# Designing a minibinder against a Poribacteria thioesterase

The binder covers an exposed β-strand edge on a thioesterase from a Poribacteria bacterium, along with a neighbouring helix and several loops. The surface mixes hydrophobic side chains with acidic and amide groups.

Target sequence: MPKIYQHSVIVPNEAIDSNGHVNNIEYICWMIDAAIAHSDAQGWSSERYKKTGASWVVRSHHIEYIKPAFVNDEIVIYTWISSLHKIRSQRKYKFVRTHDQSILVTAKTNWVFFDLQRQRPRPVLPEISSAYEIVLESEEP

Starting binder, 75 residues: SDDDKFAIVAALASELSRYSGHRFEILRITAEKDDEGNWIVTIDFRVYSKDVGLFFRIKVTFKFSPPFFFFFDDD

Folding the sequences together gives this model.
């Protein structure tokens, strides 16, 4: 499985806000979709996480909007894990419009691994850590 | 300007409310321009997670590079 996961979206009309471009929060929804797809591809479905009694929860997002997207644009979302240590991980994203190769959005999500029953942070399980290759800043697309 | 700041904050708060799907509470919002003319908006909020059964504090930082000006919703 590739270190850098690709997730494609064709911008639907319902993603467009009254300003004529993609709603700013929709990008966050697509970030989460891409993260789930990448996790599934690495063998870590939401069902598998639930069986461990733990889950990743979002602590923060940082999103840089560079260029807007419009209905019917095809966007490839590149996503990768940039760090994974103790109770935390960081995921990065790069949104590229295929038509003109424009970089539209870059983003990061910081996650905390959380024990669902004890309702507090816990260390990442080794089997989760081993499922991902960390992408160093020098290797980013 | 102060009017631009208010508009950006209101639009983001409205957008977050529409997408939360869960009860949430905005704790703090800041908005300012950096030296390069980008708008930097930070929203601290808490949202209820059904999976965990708790409110979680989440911080979202939005950076808008010029000429990305279609930030505002109609609210």
């Amino acid at each position: 499985m590739p270190k850098i996961y690709q997730h494609s979206v064709i911008v639907p009309n319902e993603a467009i806000d009254s300003n004529g471009h993609v709603n700013n929060i929709e990008y966050i929804c697509w970030m989460i979709d891409a993260a789930i797809a990448h996790s599934d591809a690495q063998g870590w479905s939401s069902e598998r996480y639930k069986k461990t009694g733990a889950s990743w929860v979002v602590r923060s997002h940082h999103i840089e909007y560079i260029k807007p997207a419009f209905v019917n644009d095809e966007i490839v979302i590149y996503t990768w894990i940039s760090s994974l240590h103790k109770i935390r991980s960081q995921r990065k994203y790069k949104f590229v419009r295929t038509h003109d190769q424009s970089i539209l959005v870059t983003a990061k999500t910081n996650w905390v691994f959380f024990d669902l029953q004890r309702q507090r942070p816990r260390p990442v399980l080794p089997e989760i850590s081993s499922a991902y290759e960390i992408v160093l800043e020098s290797e980013e697309p | 300007s102060d009017d631009d700041k208010f508009a950006i904050v209101a639009a983001l708060a409205s957008e977050l409310s529409r997408y939360s799907g869960h009860r949430f509470e905005i704790l703090r919002i800041t908005a300012e321009k950096d030296d390069e003319g980008n708008w930097i908006v930070t929203i601290d909020f808490r949202v209820y997670s059904k999976d965990v059964g708790l409110f979680f504090r989440i911080k979202v930082t939005f950076k808008f590079s010029p000429p990305f000006f279609f930030f505002f919703d109609d609210d």

The binder's third strand pairs with the target's strand from Arg59 to Tyr65. Its first helix lies against target Asn23, Ile25 and Glu26, while its tail runs past target Pro68 and His21.

All structures and binding outcomes here are computational predictions, and none has been measured. Each variant makes substitutions in the best binder so far, called the reference. Because the substitutions come in groups, their individual effects can only be inferred.

1. Glu15 to Gln, Leu16 to Phe and Phe68 to Tyr together score above the starting design. On the binder's helix, Gln15 removes a negative charge near target Asp17 and hydrogen-bonds to target Asn24, while Phe16 reaches target Ile25 more fully than leucine did. In the tail, Tyr68 adds its own hydrogen bond to that asparagine. Any of these could help, and all carry forward in the new reference.

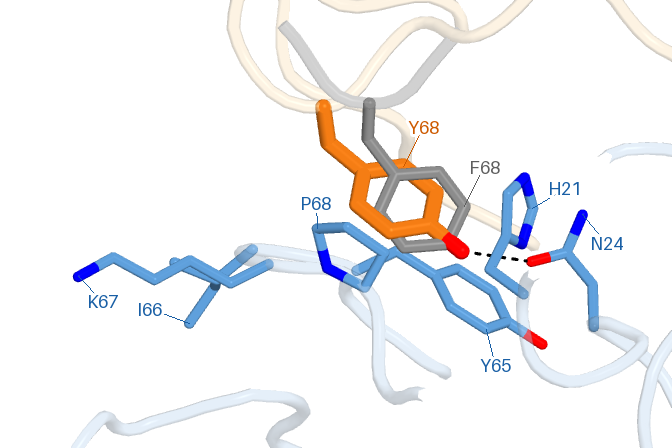
Phe68 to Tyr, with the old side chain gray, the new one orange, and target residues including Asn24, Tyr65 and Pro68 blue. In every panel, a dashed line is a polar contact in that particular model; a bond that most other predictions lack is treated as absent in the text.

2. With Thr61 to Trp, Ser65 to Met and Tyr68 to Trp, the variant scores far below the reference. It cannot be placed reliably on the target. Thr61 sat in the paired strand against target His62, where tryptophan may be too bulky, though all three side chains grow.

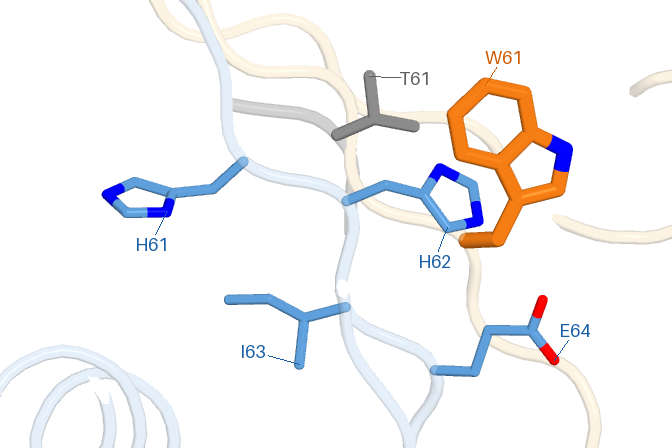
Thr61 to Trp near target His61, His62 and Ile63, overlaid on the reference pose.

3. Phe16 to Lys, Arg18 to Met, Val52 to Phe and Phe64 to Met underperform in silico. The binder shifts, and although Phe52 in its loop reaches additional target residues, Ser55 and Val57, the helix loses ground. Lys16 leaves target Ile25, Met18 cannot make arginine's hydrogen bonds to the target backbone, and binder Gln15 lets go of target Asn24.

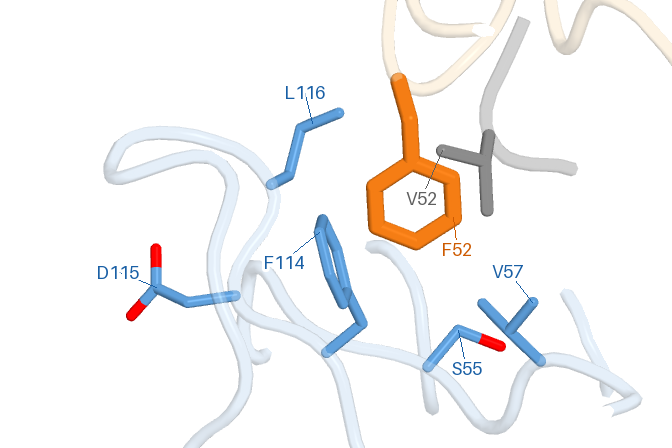
Val52 to Phe among target Ser55, Val57, Phe114 and Leu116.

4. The variant with Leu12 to Arg, Tyr19 to Leu, Ser49 to Asn and Phe56 to Asp scores far lower. Its position on the target is uncertain. Leucine lacks the hydroxyl that Tyr19 offered target Glu26, and Asp56 puts a charge where a ring lay against target Val57 and Phe114. Either could be costly.

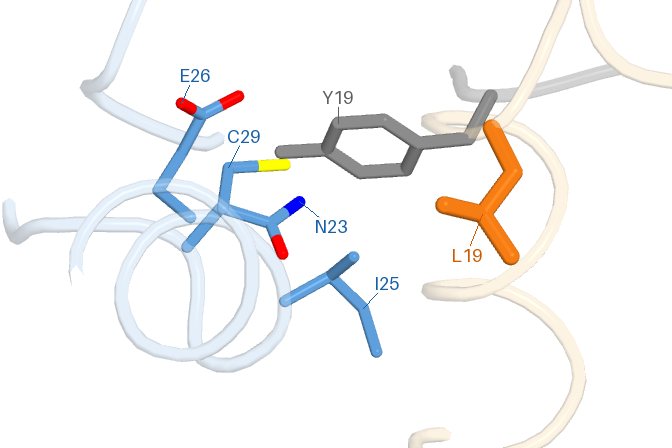
Tyr19 to Leu beside target Ile25, Glu26 and Cys29.

5. Gln15 to Glu, Ser49 to Val, Asp51 to Leu and Ser65 to Glu fall far below the reference. No dependable complex emerges. Glu15 restores the negative charge that originally sat near target Asp17, a plausible liability. The other three side chains had only grazed the target.

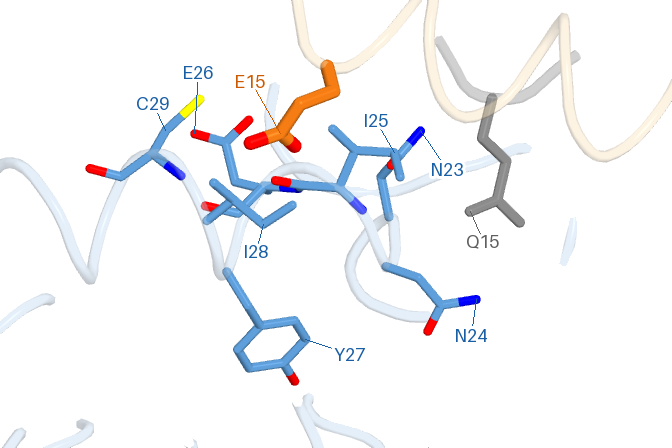
Gln15 to Glu near target Asn23, Asn24 and Ile25, overlaid on the reference pose.

6. Combining Leu12 to Glu, Phe56 to Glu and Val60 to Leu underperforms heavily in silico. The binder's placement is again unresolved. Carboxylates are costly to shield from water, so Glu56 seems a poor match for target Val57 and Phe114. Leu60 also adds bulk where valine met target His61.

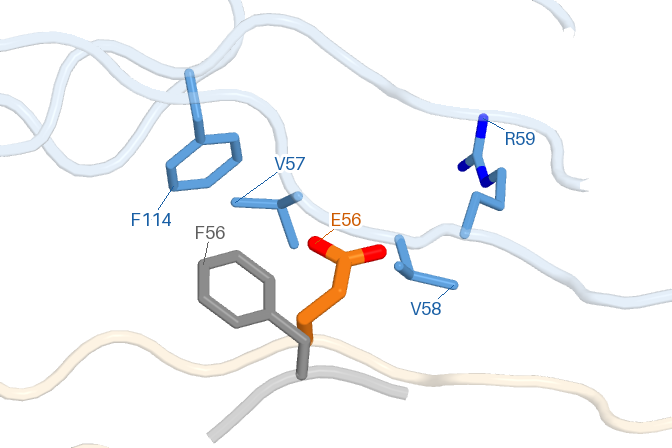
Phe56 to Glu beside target Val57 and Phe114.

7. Phe16 to Tyr, Tyr68 to Phe, Phe72 to Tyr and Asp73 to Thr score below the reference. Tyr16 still meets target Ile25, but Phe68 loses both the hydrogen bond to target Asn24 and the contact along target Tyr65 to Pro68. Binder Arg18 and Tyr19 also lose bonds to the target backbone, so the cost may be spread between tail and helix.

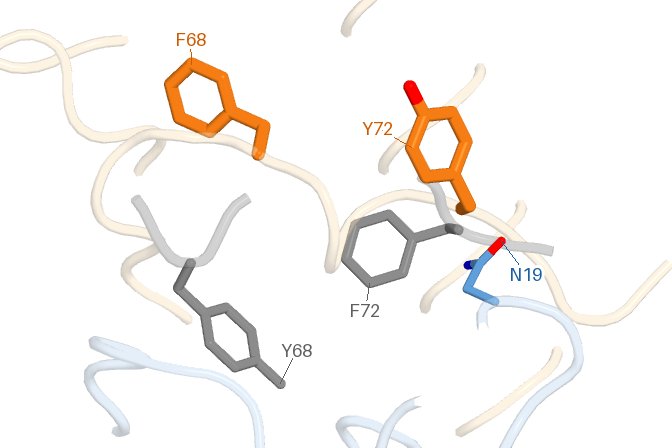
Tyr68 to Phe and Phe72 to Tyr, with target Asn19 and the reference binder overlaid on the new pose.

8. For Arg18 to Glu, Tyr19 to Phe, Lys63 to Arg and Phe72 to Ile, the score is far lower. Arg63 preserves the salt bridge to target Glu64, and Ile72 gains contact with target Asn19. The helix is the likelier problem: Glu18 cannot donate hydrogen bonds to the backbone of target Glu14 and Ile16, and Phe19 loses tyrosine's bonds to target Glu26.

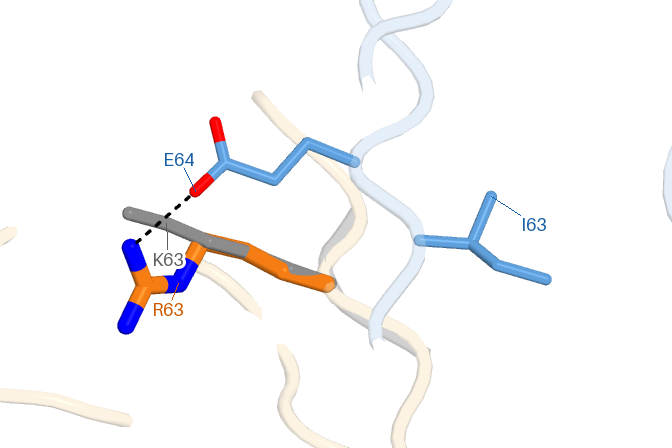
Lys63 to Arg beside target Ile63 and Glu64.

9. Phe16 to Ile, Phe56 to Val, Lys59 to Leu and Tyr68 to Gln underperform the reference in silico. Ile16 keeps touching target Ile25, and Leu59 keeps the strand pairing, which runs through the backbone. However, the shorter Val56 misses target Phe114, as binder Leu54 now does, suggesting a thinner hydrophobic contact. Gln68 has no lasting partner.

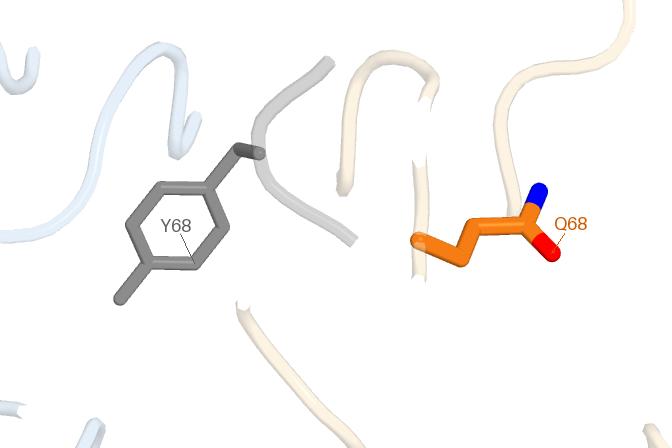
Tyr68 to Gln, with the reference binder overlaid on the new pose and no target residue near enough to show.

10. A variant carrying Phe16 to Tyr, Leu54 to Phe and Asp73 to Leu scores below the reference. Tyr16 retains target Ile25, Phe54 meets target Phe114 and Gln119 just as leucine did, and Leu73 gives up only a marginal contact. These local changes explain little, although binder Gln15, Arg18 and Tyr19 all lose hydrogen bonds to the target backbone.

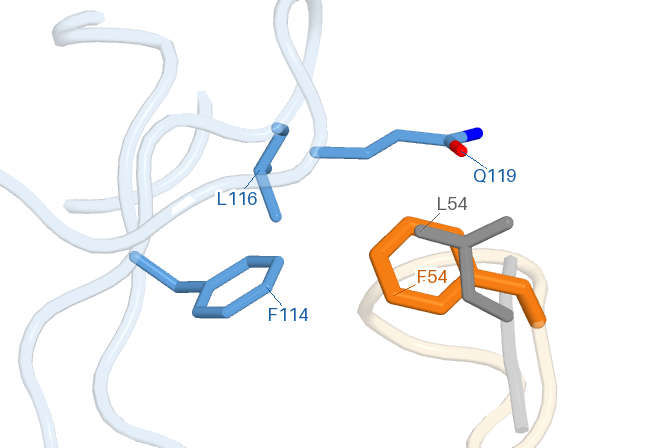
Leu54 to Phe near target Phe114, Leu116 and Gln119.

11. Arg18 to Glu, Arg57 to Phe and Phe72 to Tyr score far beneath the reference. Phe57 gains a backbone hydrogen bond to target Arg59, but Glu18 again disengages, and binder Tyr19 loses its bonds to target Glu26. With target Glu14 and Asp17 nearby, charge repulsion may be unsettling the helix.

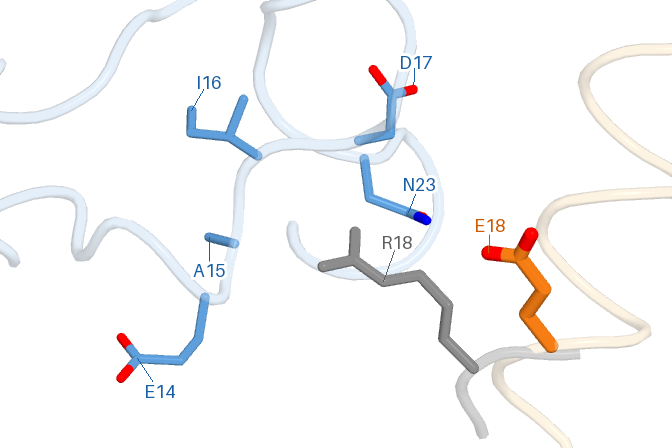
Arg18 to Glu near target Glu14, Ile16 and Asp17.

12. In silico, Ser49 to Met, Phe56 to Thr, Lys63 to Arg and Phe64 to Leu underperform. Arg63 holds the salt bridge to target Glu64, and Leu64 still touches target Tyr65. Thr56, like valine before it, falls short of target Phe114. That gap may contribute, as may binder Gln15 separating from target Asn24.

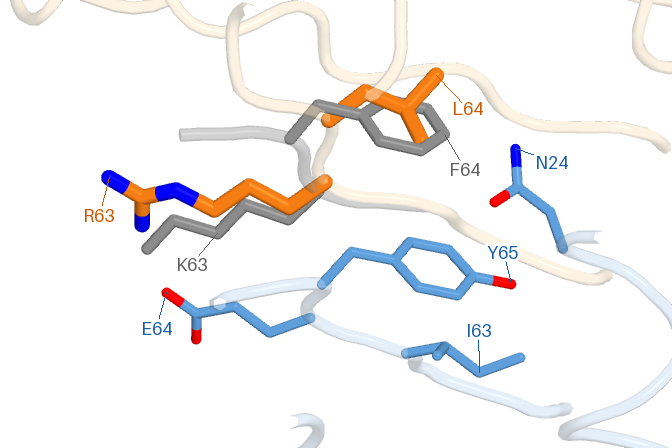
Lys63 to Arg and Phe64 to Leu beside target Asn24, Glu64 and Tyr65.

13. Val52 to Ala, Lys59 to Ser, Lys63 to Trp and Phe71 to Glu leave the score far below the reference. The strands stay paired, but neutral Trp63 cannot form the salt bridge to target Glu64. Ala52 no longer reaches target Leu116, and Glu71 loses a backbone hydrogen bond to target Asn19. Strand pairing alone seems insufficient.

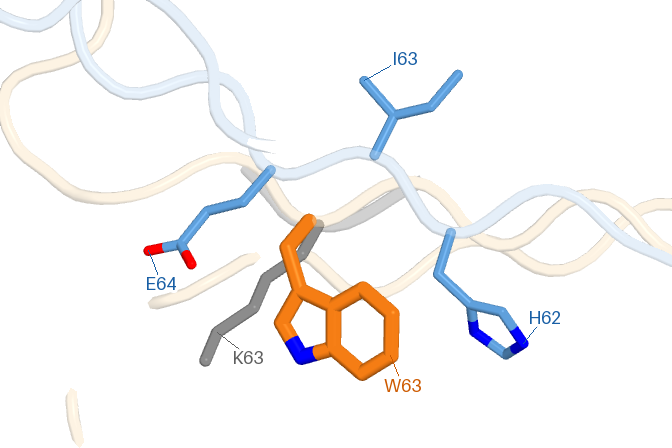
Lys63 to Trp beside target His62, Ile63 and Glu64.

14. Phe16 to Met, Ile58 to Val and Phe64 to Tyr underperform by a wide margin in silico. The prediction gives no trustworthy arrangement of the two proteins. The original side chains met target Ile25, Val58 and Arg59, and Tyr65, respectively. Those contacts do not explain so large a drop from such mild substitutions.

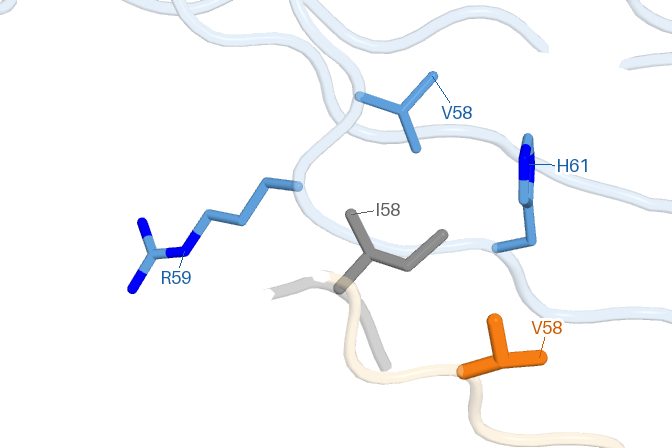
Ile58 to Val near target Val58, Arg59 and His61, overlaid on the reference pose.

15. With Gln15 to Phe, Phe71 to Tyr and Phe72 to Leu, the design scores far lower. Where it would sit is unclear. A phenyl ring cannot reproduce glutamine's hydrogen bonds to target Asn24 and may crowd that polar site, though the two tail substitutions could share responsibility.

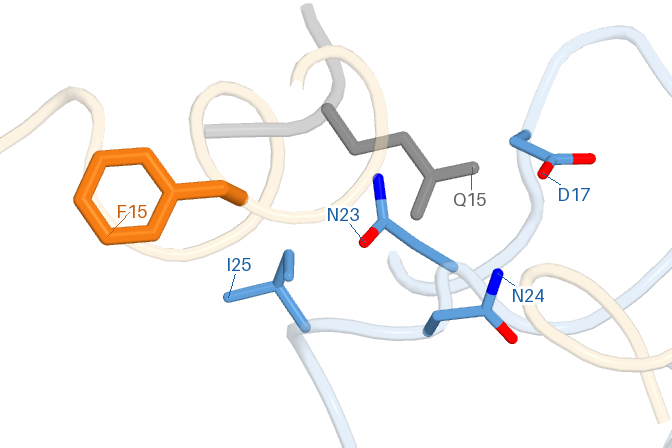
Gln15 to Phe near target Asp17, Asn23 and Asn24, overlaid on the reference pose.

16. Phe64 to Met, Phe72 to Arg and Asp73 to Ala score below the reference. Met64 remains against target Tyr65 but may cover it less well than a flat ring. The two tail residues had little contact to lose. Elsewhere, binder Tyr68 loses its hydrogen bond to target Asn24, and binder Arg18 its bond to target Ile16.

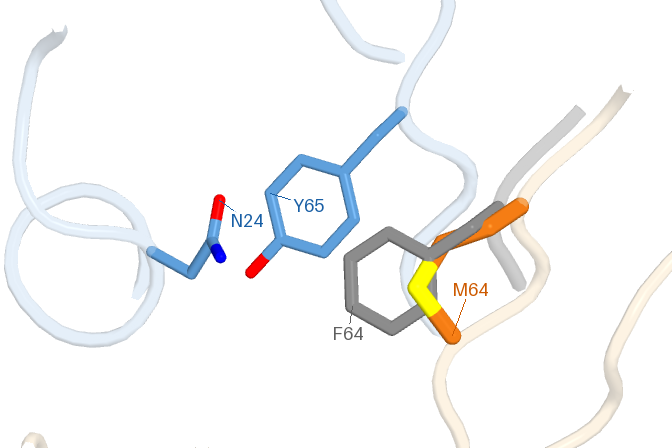
Phe64 to Met beside target Asn24 and Tyr65.

17. The variant with Arg18 to Lys, Ser49 to Asp, Thr61 to Val and Tyr68 to Ile outperforms the reference in silico and replaces it. Lys18 keeps the positive charge and the bond to target Glu14's backbone. Val61, branched like threonine, preserves strand pairing and contact with target His62, while Asp49 stays peripheral. Ile68 disengages, so tyrosine there is dispensable in this setting. Binder Gln15 gains a hydrogen bond to target Asp17, and binder Phe70 a backbone bond to target His21, which may compensate.

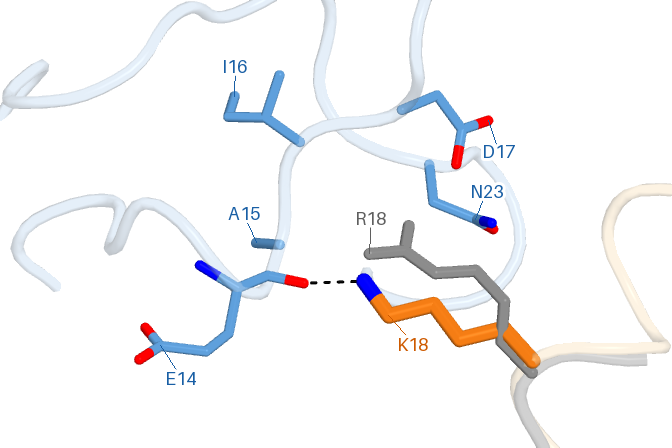
Arg18 to Lys near target Glu14, Ile16 and Asp17.

Variant 17 is the best overall and scores far above the start, with a confidently predicted interface. It carries Gln15, Phe16, Lys18, Asp49, Val61 and Ile68. In its tail, Phe71 now lies along target Tyr65 to Pro68, and in its loop Asp51 forms a salt bridge with target Lys50.

Final binder: SDDDKFAIVAALASQFSKYSGHRFEILRITAEKDDEGNWIVTIDFRVYDKDVGLFFRIKVVFKFSPPIFFFFDDD

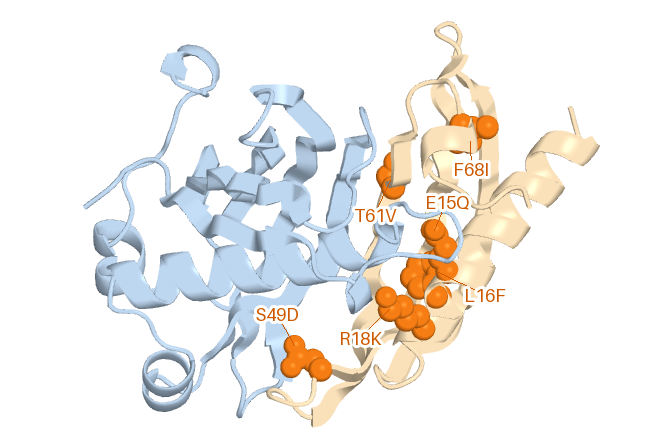
The final complex, with the target pale blue, the binder pale orange and the side chains that differ from the start as orange spheres.

For this target, the predictions favor a binder strand paired through the backbone at positions 59, 61, 63 and 65. Along it, they favor a compact branched side chain at 61, a positive one at 63 facing target Glu64, and phenylalanine at 64 against target Tyr65. Binder Val52, Leu54 and Phe56 supply the hydrophobic cover around target Phe114.

On the binder's helix, the preferred set is a neutral amide at 15 for target Asp17 and Asn24, phenylalanine at 16 for target Ile25, a positive side chain at 18 near target Glu14, and tyrosine at 19 for target Glu26. The tail appears able to make its contacts in more than one way.

The predictions argue against acidic residues at binder positions 15, 18 and 56, smaller side chains at 56, and tryptophan at 61 or 63, though each was tried only alongside other substitutions.